# Mutating a nanobody against an Acidobacteriota copper-binding protein

The target, a copper-binding protein from an Acidobacteriota bacterium, or possibly one domain of it: MGPPGYPPPVMNQPYPATGIVVLINRQEGWIEINHDEIKGLMPAMQMEFWVKDKALLDNAKAGDRVDFTIIETPKGEYLTELRRATSNSPSP

The starting nanobody, numbered sequentially along its chain: QVQLVESGGSLVQPGGSLRLSCAASGRIDDDYTMGWFRQAPGKEREFVAAIKLGTGSKNYADSAKGRFTLSRDNTKNTVYLQMNSLKPDDTAVYYCAAAETRSAYFYDGQKLYWGQGTQVTVSS

Here is the predicted structure of the unmutated complex.
Amino acid sequence: MGPPGYPPPVMNQPYPATGIVVLINRQEGWIEINHDEIKGLMPAMQMEFWVKDKALLDNAKAGDRVDFTIIETPKGEYLTELRRATSNSPSP
Amino acid sequence: QVQLVESGGSLVQPGGSLRLSCAASGRIDDDYTMGWFRQAPGKEREFVAAIKLGTGSKNYADSAKGRFTLSRDNTKNTVYLQMNSLKPDDTAVYYCAAAETRSAYFYDGQKLYWGQGTQVTVSS
Repeated sequence: MGPPGYPPPVMNQPYPATGIVVLINRQEGWIEINHDEIKGLMPAMQMEFWVKDKALLDNAKAGDRVDFTIIETPKGEYLTELRRATSNSPSP
Repeated sequence: QVQLVESGGSLVQPGGSLRLSCAASGRIDDDYTMGWFRQAPGKEREFVAAIKLGTGSKNYADSAKGRFTLSRDNTKNTVYLQMNSLKPDDTAVYYCAAAETRSAYFYDGQKLYWGQGTQVTVSS
């Protein structure tokens, strides 16, 4: 059968990403994002990203278009940077 | 080794619903991700949805979100894809897949286990 079409993830290397925030759970420390393709890693999809620093979740709200960074780890993906897209980017 | 057997594919009218099942046998545990792909005639196989067995976290392609729901049987290595509001564009062979990974998605060169596929046809 054919492969998924993405190379193996590079561990602990940052991957830049973009998307629209769907939901934020500050108590548990995750954010659900409907994200665009993350080049070299995965296609566009809607998924939850865990954060190690819950303060990052203060940078955005549901409905925002965001720029963010994830790392791939043996325990899964973690979001390490998050900011609202600038006024020059598409936004709701 | 892991073996995957899909079932539940059928002919259904637009707007209808179907539930697909994927039963896994062999050594499969919380370090696995299981998911569904589909392939329509003349098209490449595309991702539909996946679930991390260890956490229960679910991921959905844009074409599936809002209409399809993954679930698993707590007592078995079986996952289900509930498909609602079916459209002719959902016509495809649906394949179950599994890999030993805690990542949200799959990659080239990974040891992927595939089922035989089950045909879903949405037509009036």

All structures and binding outcomes here were predicted from modelled interfaces, not measured.

## 1. N59->K/Y107->L/D108->G

In the starting binder, N59 of CDR2 lay against target M45 and M47. In CDR3, Y107 rested on target P7, P8 and P9, while D108 hydrogen-bonded to the backbone of target G5 and Y6. Mutating them together brought a large predicted loss. No reliable pose emerged, possibly because the hold on the target's proline-rich N-terminal segment was weakened.

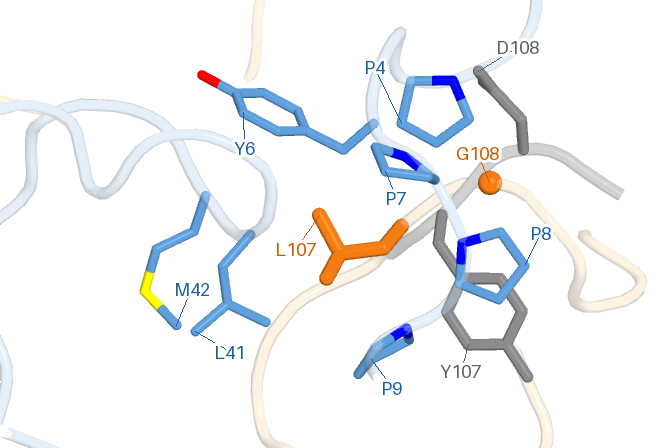
Y107->L/D108->G with target Y6, P7, P8 and P9; old side chains are gray, new ones orange and target residues blue. Each close-up shows one of several predicted models, with close polar atoms joined by dashes; the discussion ignores those that don't recur across predictions.

## 2. Y107->F/L112->R

This trial removed the hydroxyl from Y107, the binder's contact with the target prolines, and charged L112, a CDR3 residue with no consistent target partner. Predicted binding was much weaker, and the placement uncertain. Phenylalanine keeps the ring, so either the hydroxyl mattered or arginine disturbed the loop.

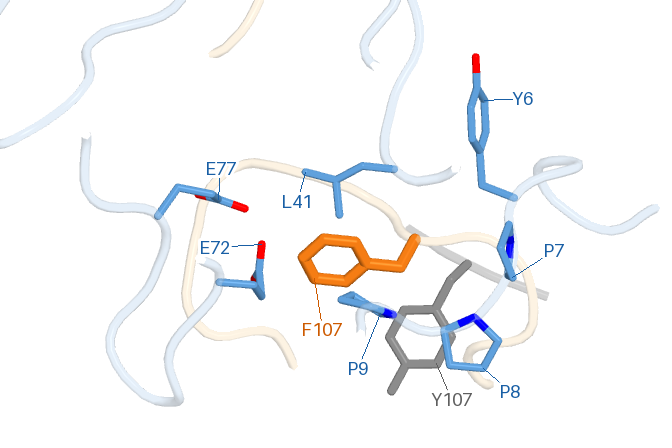
Y107->F with target P7, P8 and P9.

## 3. G54->S/R102->P

Binder G54, in CDR2, made no lasting contact, and R102, in CDR3, leaned on target K75. Predicted binding was essentially unchanged, and the starting design remained the running best. S54 stayed free, while P102 touched target P74 and K75, suggesting that this contact needed no positive charge.

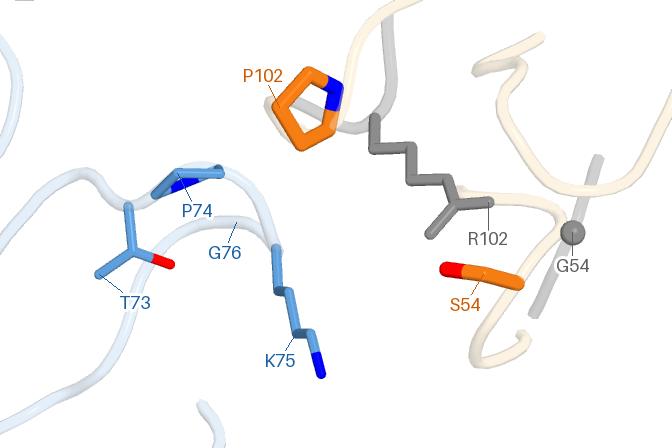
R102->P/G54->S with target P74 and K75.

## 4. R102->S/Y105->R/D108->Y

Besides R102 and the backbone-binding D108, this trial changed binder Y105, a CDR3 residue nestled among target P4, Y6, M42, P43 and M45. The modelled interface deteriorated sharply, leaving no dependable pose. Arginine probably suited that largely nonpolar patch poorly, though its effect was not isolated.

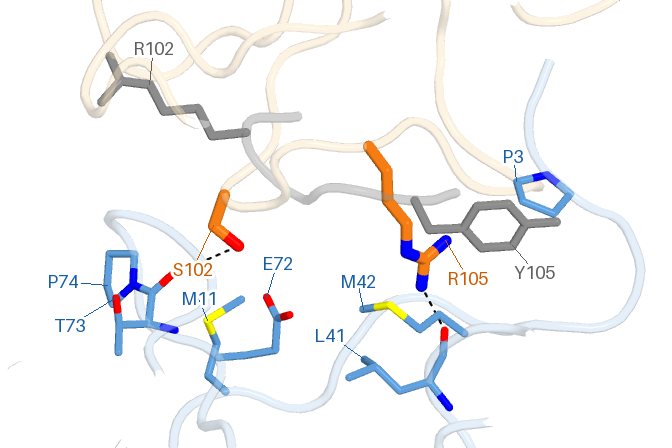
Y105->R/R102->S with target L41, M42 and P74.

## 5. Y105->Q/Y107->L

Both CDR3 tyrosines were replaced: Y105 from the methionine-bearing patch and Y107 from the proline stretch. The predicted effect was strongly negative. The complex could not be modelled with confidence, perhaps because a polar amide and a smaller aliphatic group offered too little nonpolar surface.

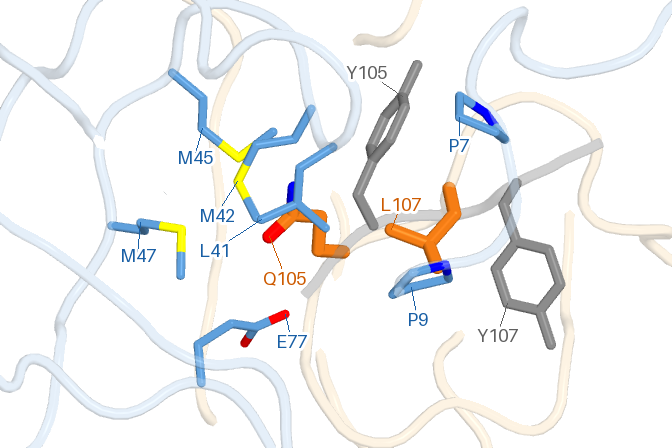
Y105->Q/Y107->L with target P7, P9, M42 and M45.

## 6. Y105->T/Y107->R

The same tyrosines gave way to a small polar residue by the target's methionines and a charged one by its prolines. This pair was expected to hurt binding severely. No trustworthy pose resulted, and neither side chain seems a good chemical match for those surfaces.

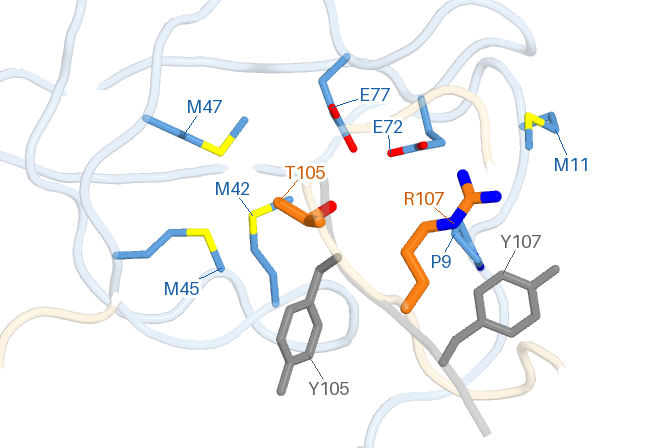
Y105->T/Y107->R with target P9, M42, M45 and M47.

## 7. S57->R/R102->T/Y105->I

Binder S57, in CDR2, only grazed target E48, while R102 touched K75 and Y105 covered the patch around M42. The result was a predicted gain, and this variant became the running best.

R57 formed a salt bridge with target E48 and lay against W30 and W50. T102 met target P74, and I105 contacted M42 and M47. Nearby, binder K58 now packed against E48 and binder S103 switched its hydrogen bond from E72 to E77. Binder K52 lost its salt bridge to E77, and A104 its contact with M47. Branched, nonpolar isoleucine plausibly suited the methionines, but no single mutation could be credited.

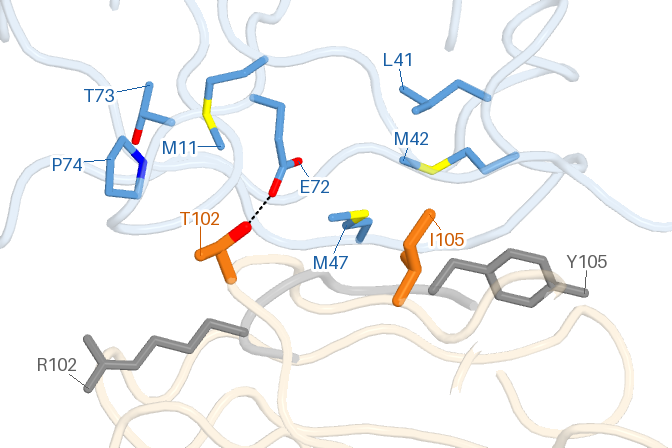
Y105->I/R102->T with target M42, M47 and P74.

## 8. T102->V/S103->K

In the new running best, T102 touched target P74 and its CDR3 neighbour S103 hydrogen-bonded to target E77. Predicted binding became far weaker, with no settled pose. Although lysine complements glutamate in charge, it may have been too long here; valine also removed the hydroxyl at 102.

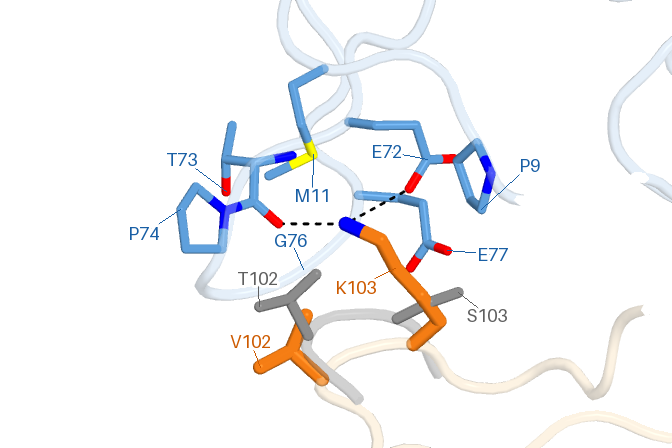
S103->K/T102->V with target E72, P74 and E77.

## 9. R57->L/T102->I

Aliphatic residues replaced binder R57, salt-bridged to target E48, and T102, beside target P74. A predicted loss followed. L57 lay against target E48, F49 and W50, and I102 reached M11 as well as P74. The new packing apparently did not make up for removing polar groups at these positions.

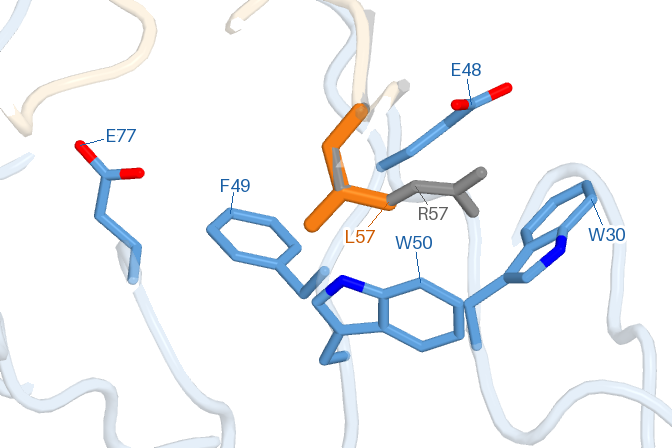
R57->L with target W30, E48, F49 and W50.

## 10. I105->L/Y107->L

Leucine was placed at both binder I105, which contacted target M42 and M47, and Y107, which covered P7 to P9. The modelled interface deteriorated greatly, and the pose was unreliable. Since the change at 105 was conservative, losing the ring at 107 seems the likelier cause, though branching could also matter.

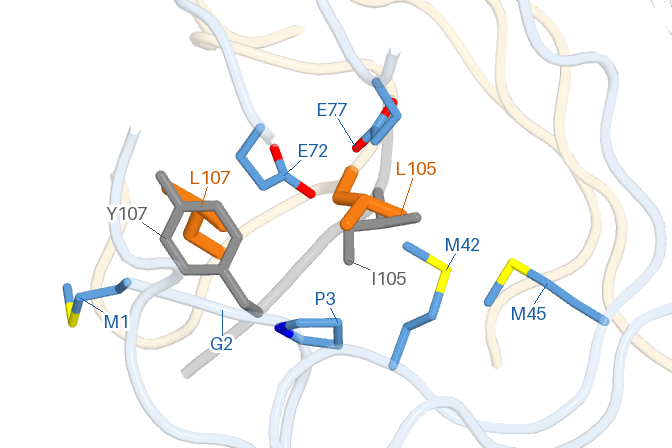
I105->L/Y107->L with target M42 and M45.

## 11. R57->K/K58->D/Y107->V

Binder R57 and K58, both in CDR2, formed salt bridges with target E48, to which K58 also bonded through its backbone. Y107 still lay on the prolines. The predicted loss was large, and no credible pose remained. Aspartate may have repelled E48, while valine would cover little of the proline stretch.

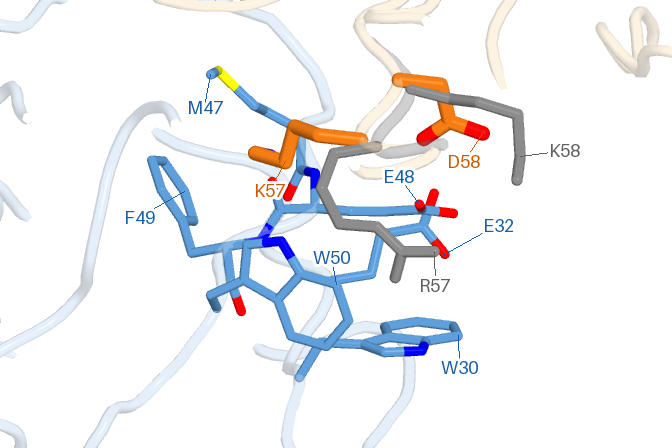
R57->K/K58->D with target W30, E48 and W50.

## 12. T102->S/D108->Y

This trial trimmed a methyl group from binder T102, next to target P74, and enlarged D108, which lay on target G5 and Y6 and bonded to the Y6 backbone. The combination was expected to hurt considerably. The binder's position was uncertain, perhaps because tyrosine could not reproduce aspartate's short-range hydrogen bond.

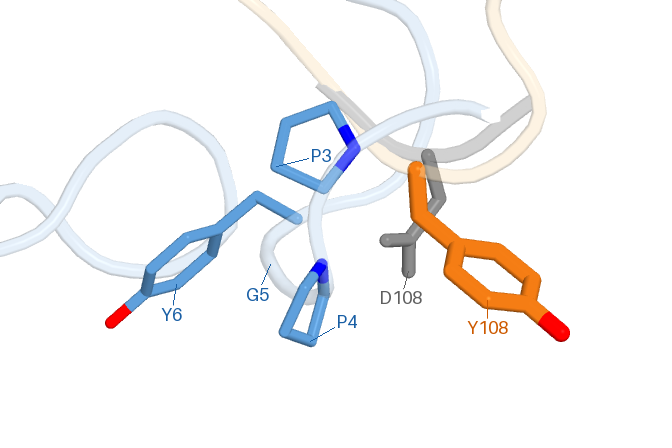
D108->Y with target P4, G5 and Y6.

## 13. T102->R/A104->G

The original arginine replaced binder T102 beside target P74, and glycine replaced A104, a CDR3 residue whose backbone bonded to target E77. The predicted effect was markedly negative, without a dependable pose. The earlier contacts do not explain this, as glycine could keep that bond, though it may have loosened the loop.

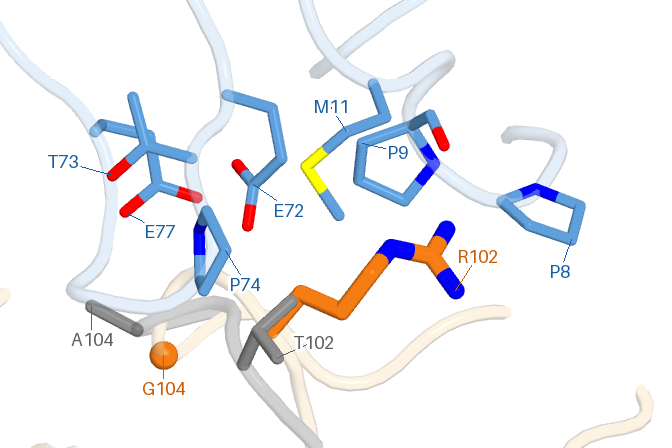
T102->R/A104->G with target E72, P74 and E77.

## 14. R57->S/A104->S

Binder R57, which engaged target W30, E48 and W50, reverted to serine, and A104, held to target E77 through its backbone, acquired a hydroxyl. The modelled interface improved, making this the running best.

S57 hydrogen-bonded to the backbone of target E48, and binder T55 gained a backbone hydrogen bond to W50. S104 kept its backbone bond to E77 and added one from its side chain. Short polar groups may have let both loops sit closely against the target. The R57 salt bridge was dispensable in this combination.

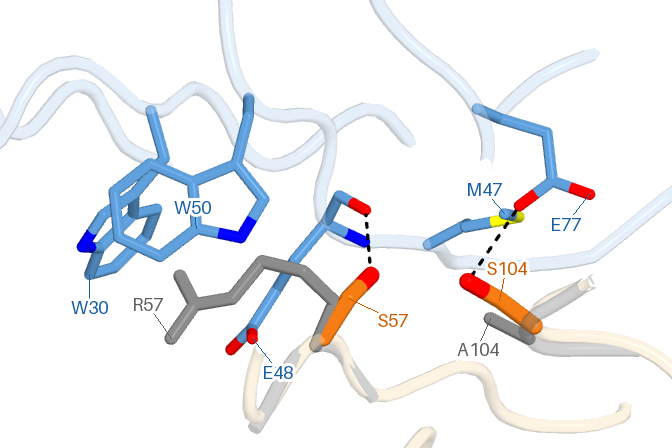
R57->S/A104->S with target E48, W50 and E77.

## 15. T55->L/S57->D

In CDR2, binder T55 rested on and bonded to target W50, while S57 bonded to the E48 backbone. Predicted binding was much weaker after their replacement, and no convincing pose was found. Aspartate beside E48 probably introduced repulsion, and leucine may have crowded W50.

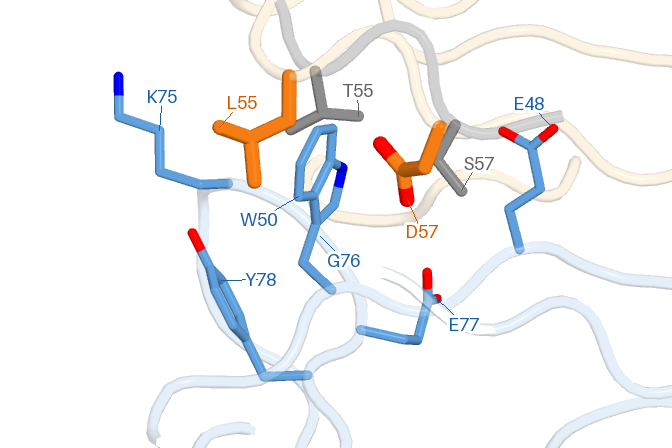
T55->L/S57->D with target E48 and W50.

## 16. G56->K/Y107->I/D108->W

Binder G56, in CDR2, only brushed target E48, whereas Y107 and D108 held the segment from target G5 to P9. These mutations gave a large predicted loss and an uncertain pose. Removing both the tyrosine ring and the carboxylate probably released that segment, although lysine could also have strained CDR2.

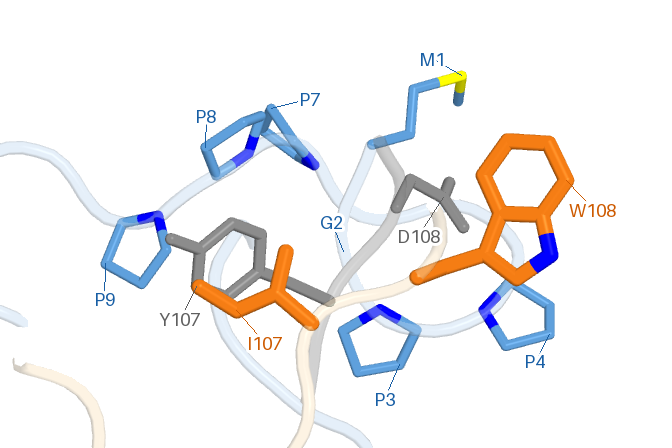
D108->W/Y107->I with target P4, P7, P8 and P9.

## What the target wants from a binder

The best design overall came from trial 14 and differed from the start by R102->T/A104->S/Y105->I. Its predicted binding was far stronger than the starting design's, with moderate confidence in the modelled interface.

Its sequence: QVQLVESGGSLVQPGGSLRLSCAASGRIDDDYTMGWFRQAPGKEREFVAAIKLGTGSKNYADSAKGRFTLSRDNTKNTVYLQMNSLKPDDTAVYYCAAAETTSSIFYDGQKLYWGQGTQVTVSS

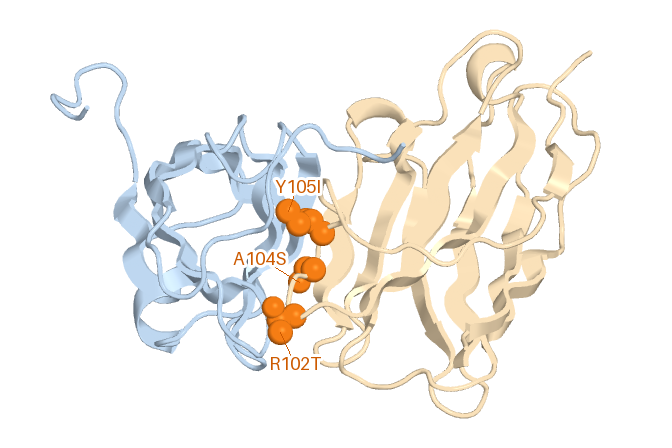
The whole final complex, with the target pale blue, the binder pale orange and side chains that differ from the start as orange spheres.

In CDR3, the predictions favor tyrosine at binder 107 against target P7 to P9, and aspartate at 108 against the Y6 backbone. Every variant that altered either had a large predicted loss, although always alongside other mutations. They also favor nonpolar isoleucine at 105 among target M42, M45 and M47, and small hydroxyl-bearing residues at 102 to 104: threonine by P74 and serines bonding to E77.

In CDR2, the favored arrangement has T55 on target W50, serine at 57 and lysine at 58 engaging E48, and N59 against M45 and M47. Framework contacts, never varied, complete it: binder Y60 with target Q46, K65 with N34 and Q46, and R45 with M1.

The predictions argue against acidic residues facing target E48, polar or charged residues at binder 105, lysine at 103, glycine at 104 and bulky aromatics at 108. Each warning rests on combined mutations, so the contribution of any single position remains an inference.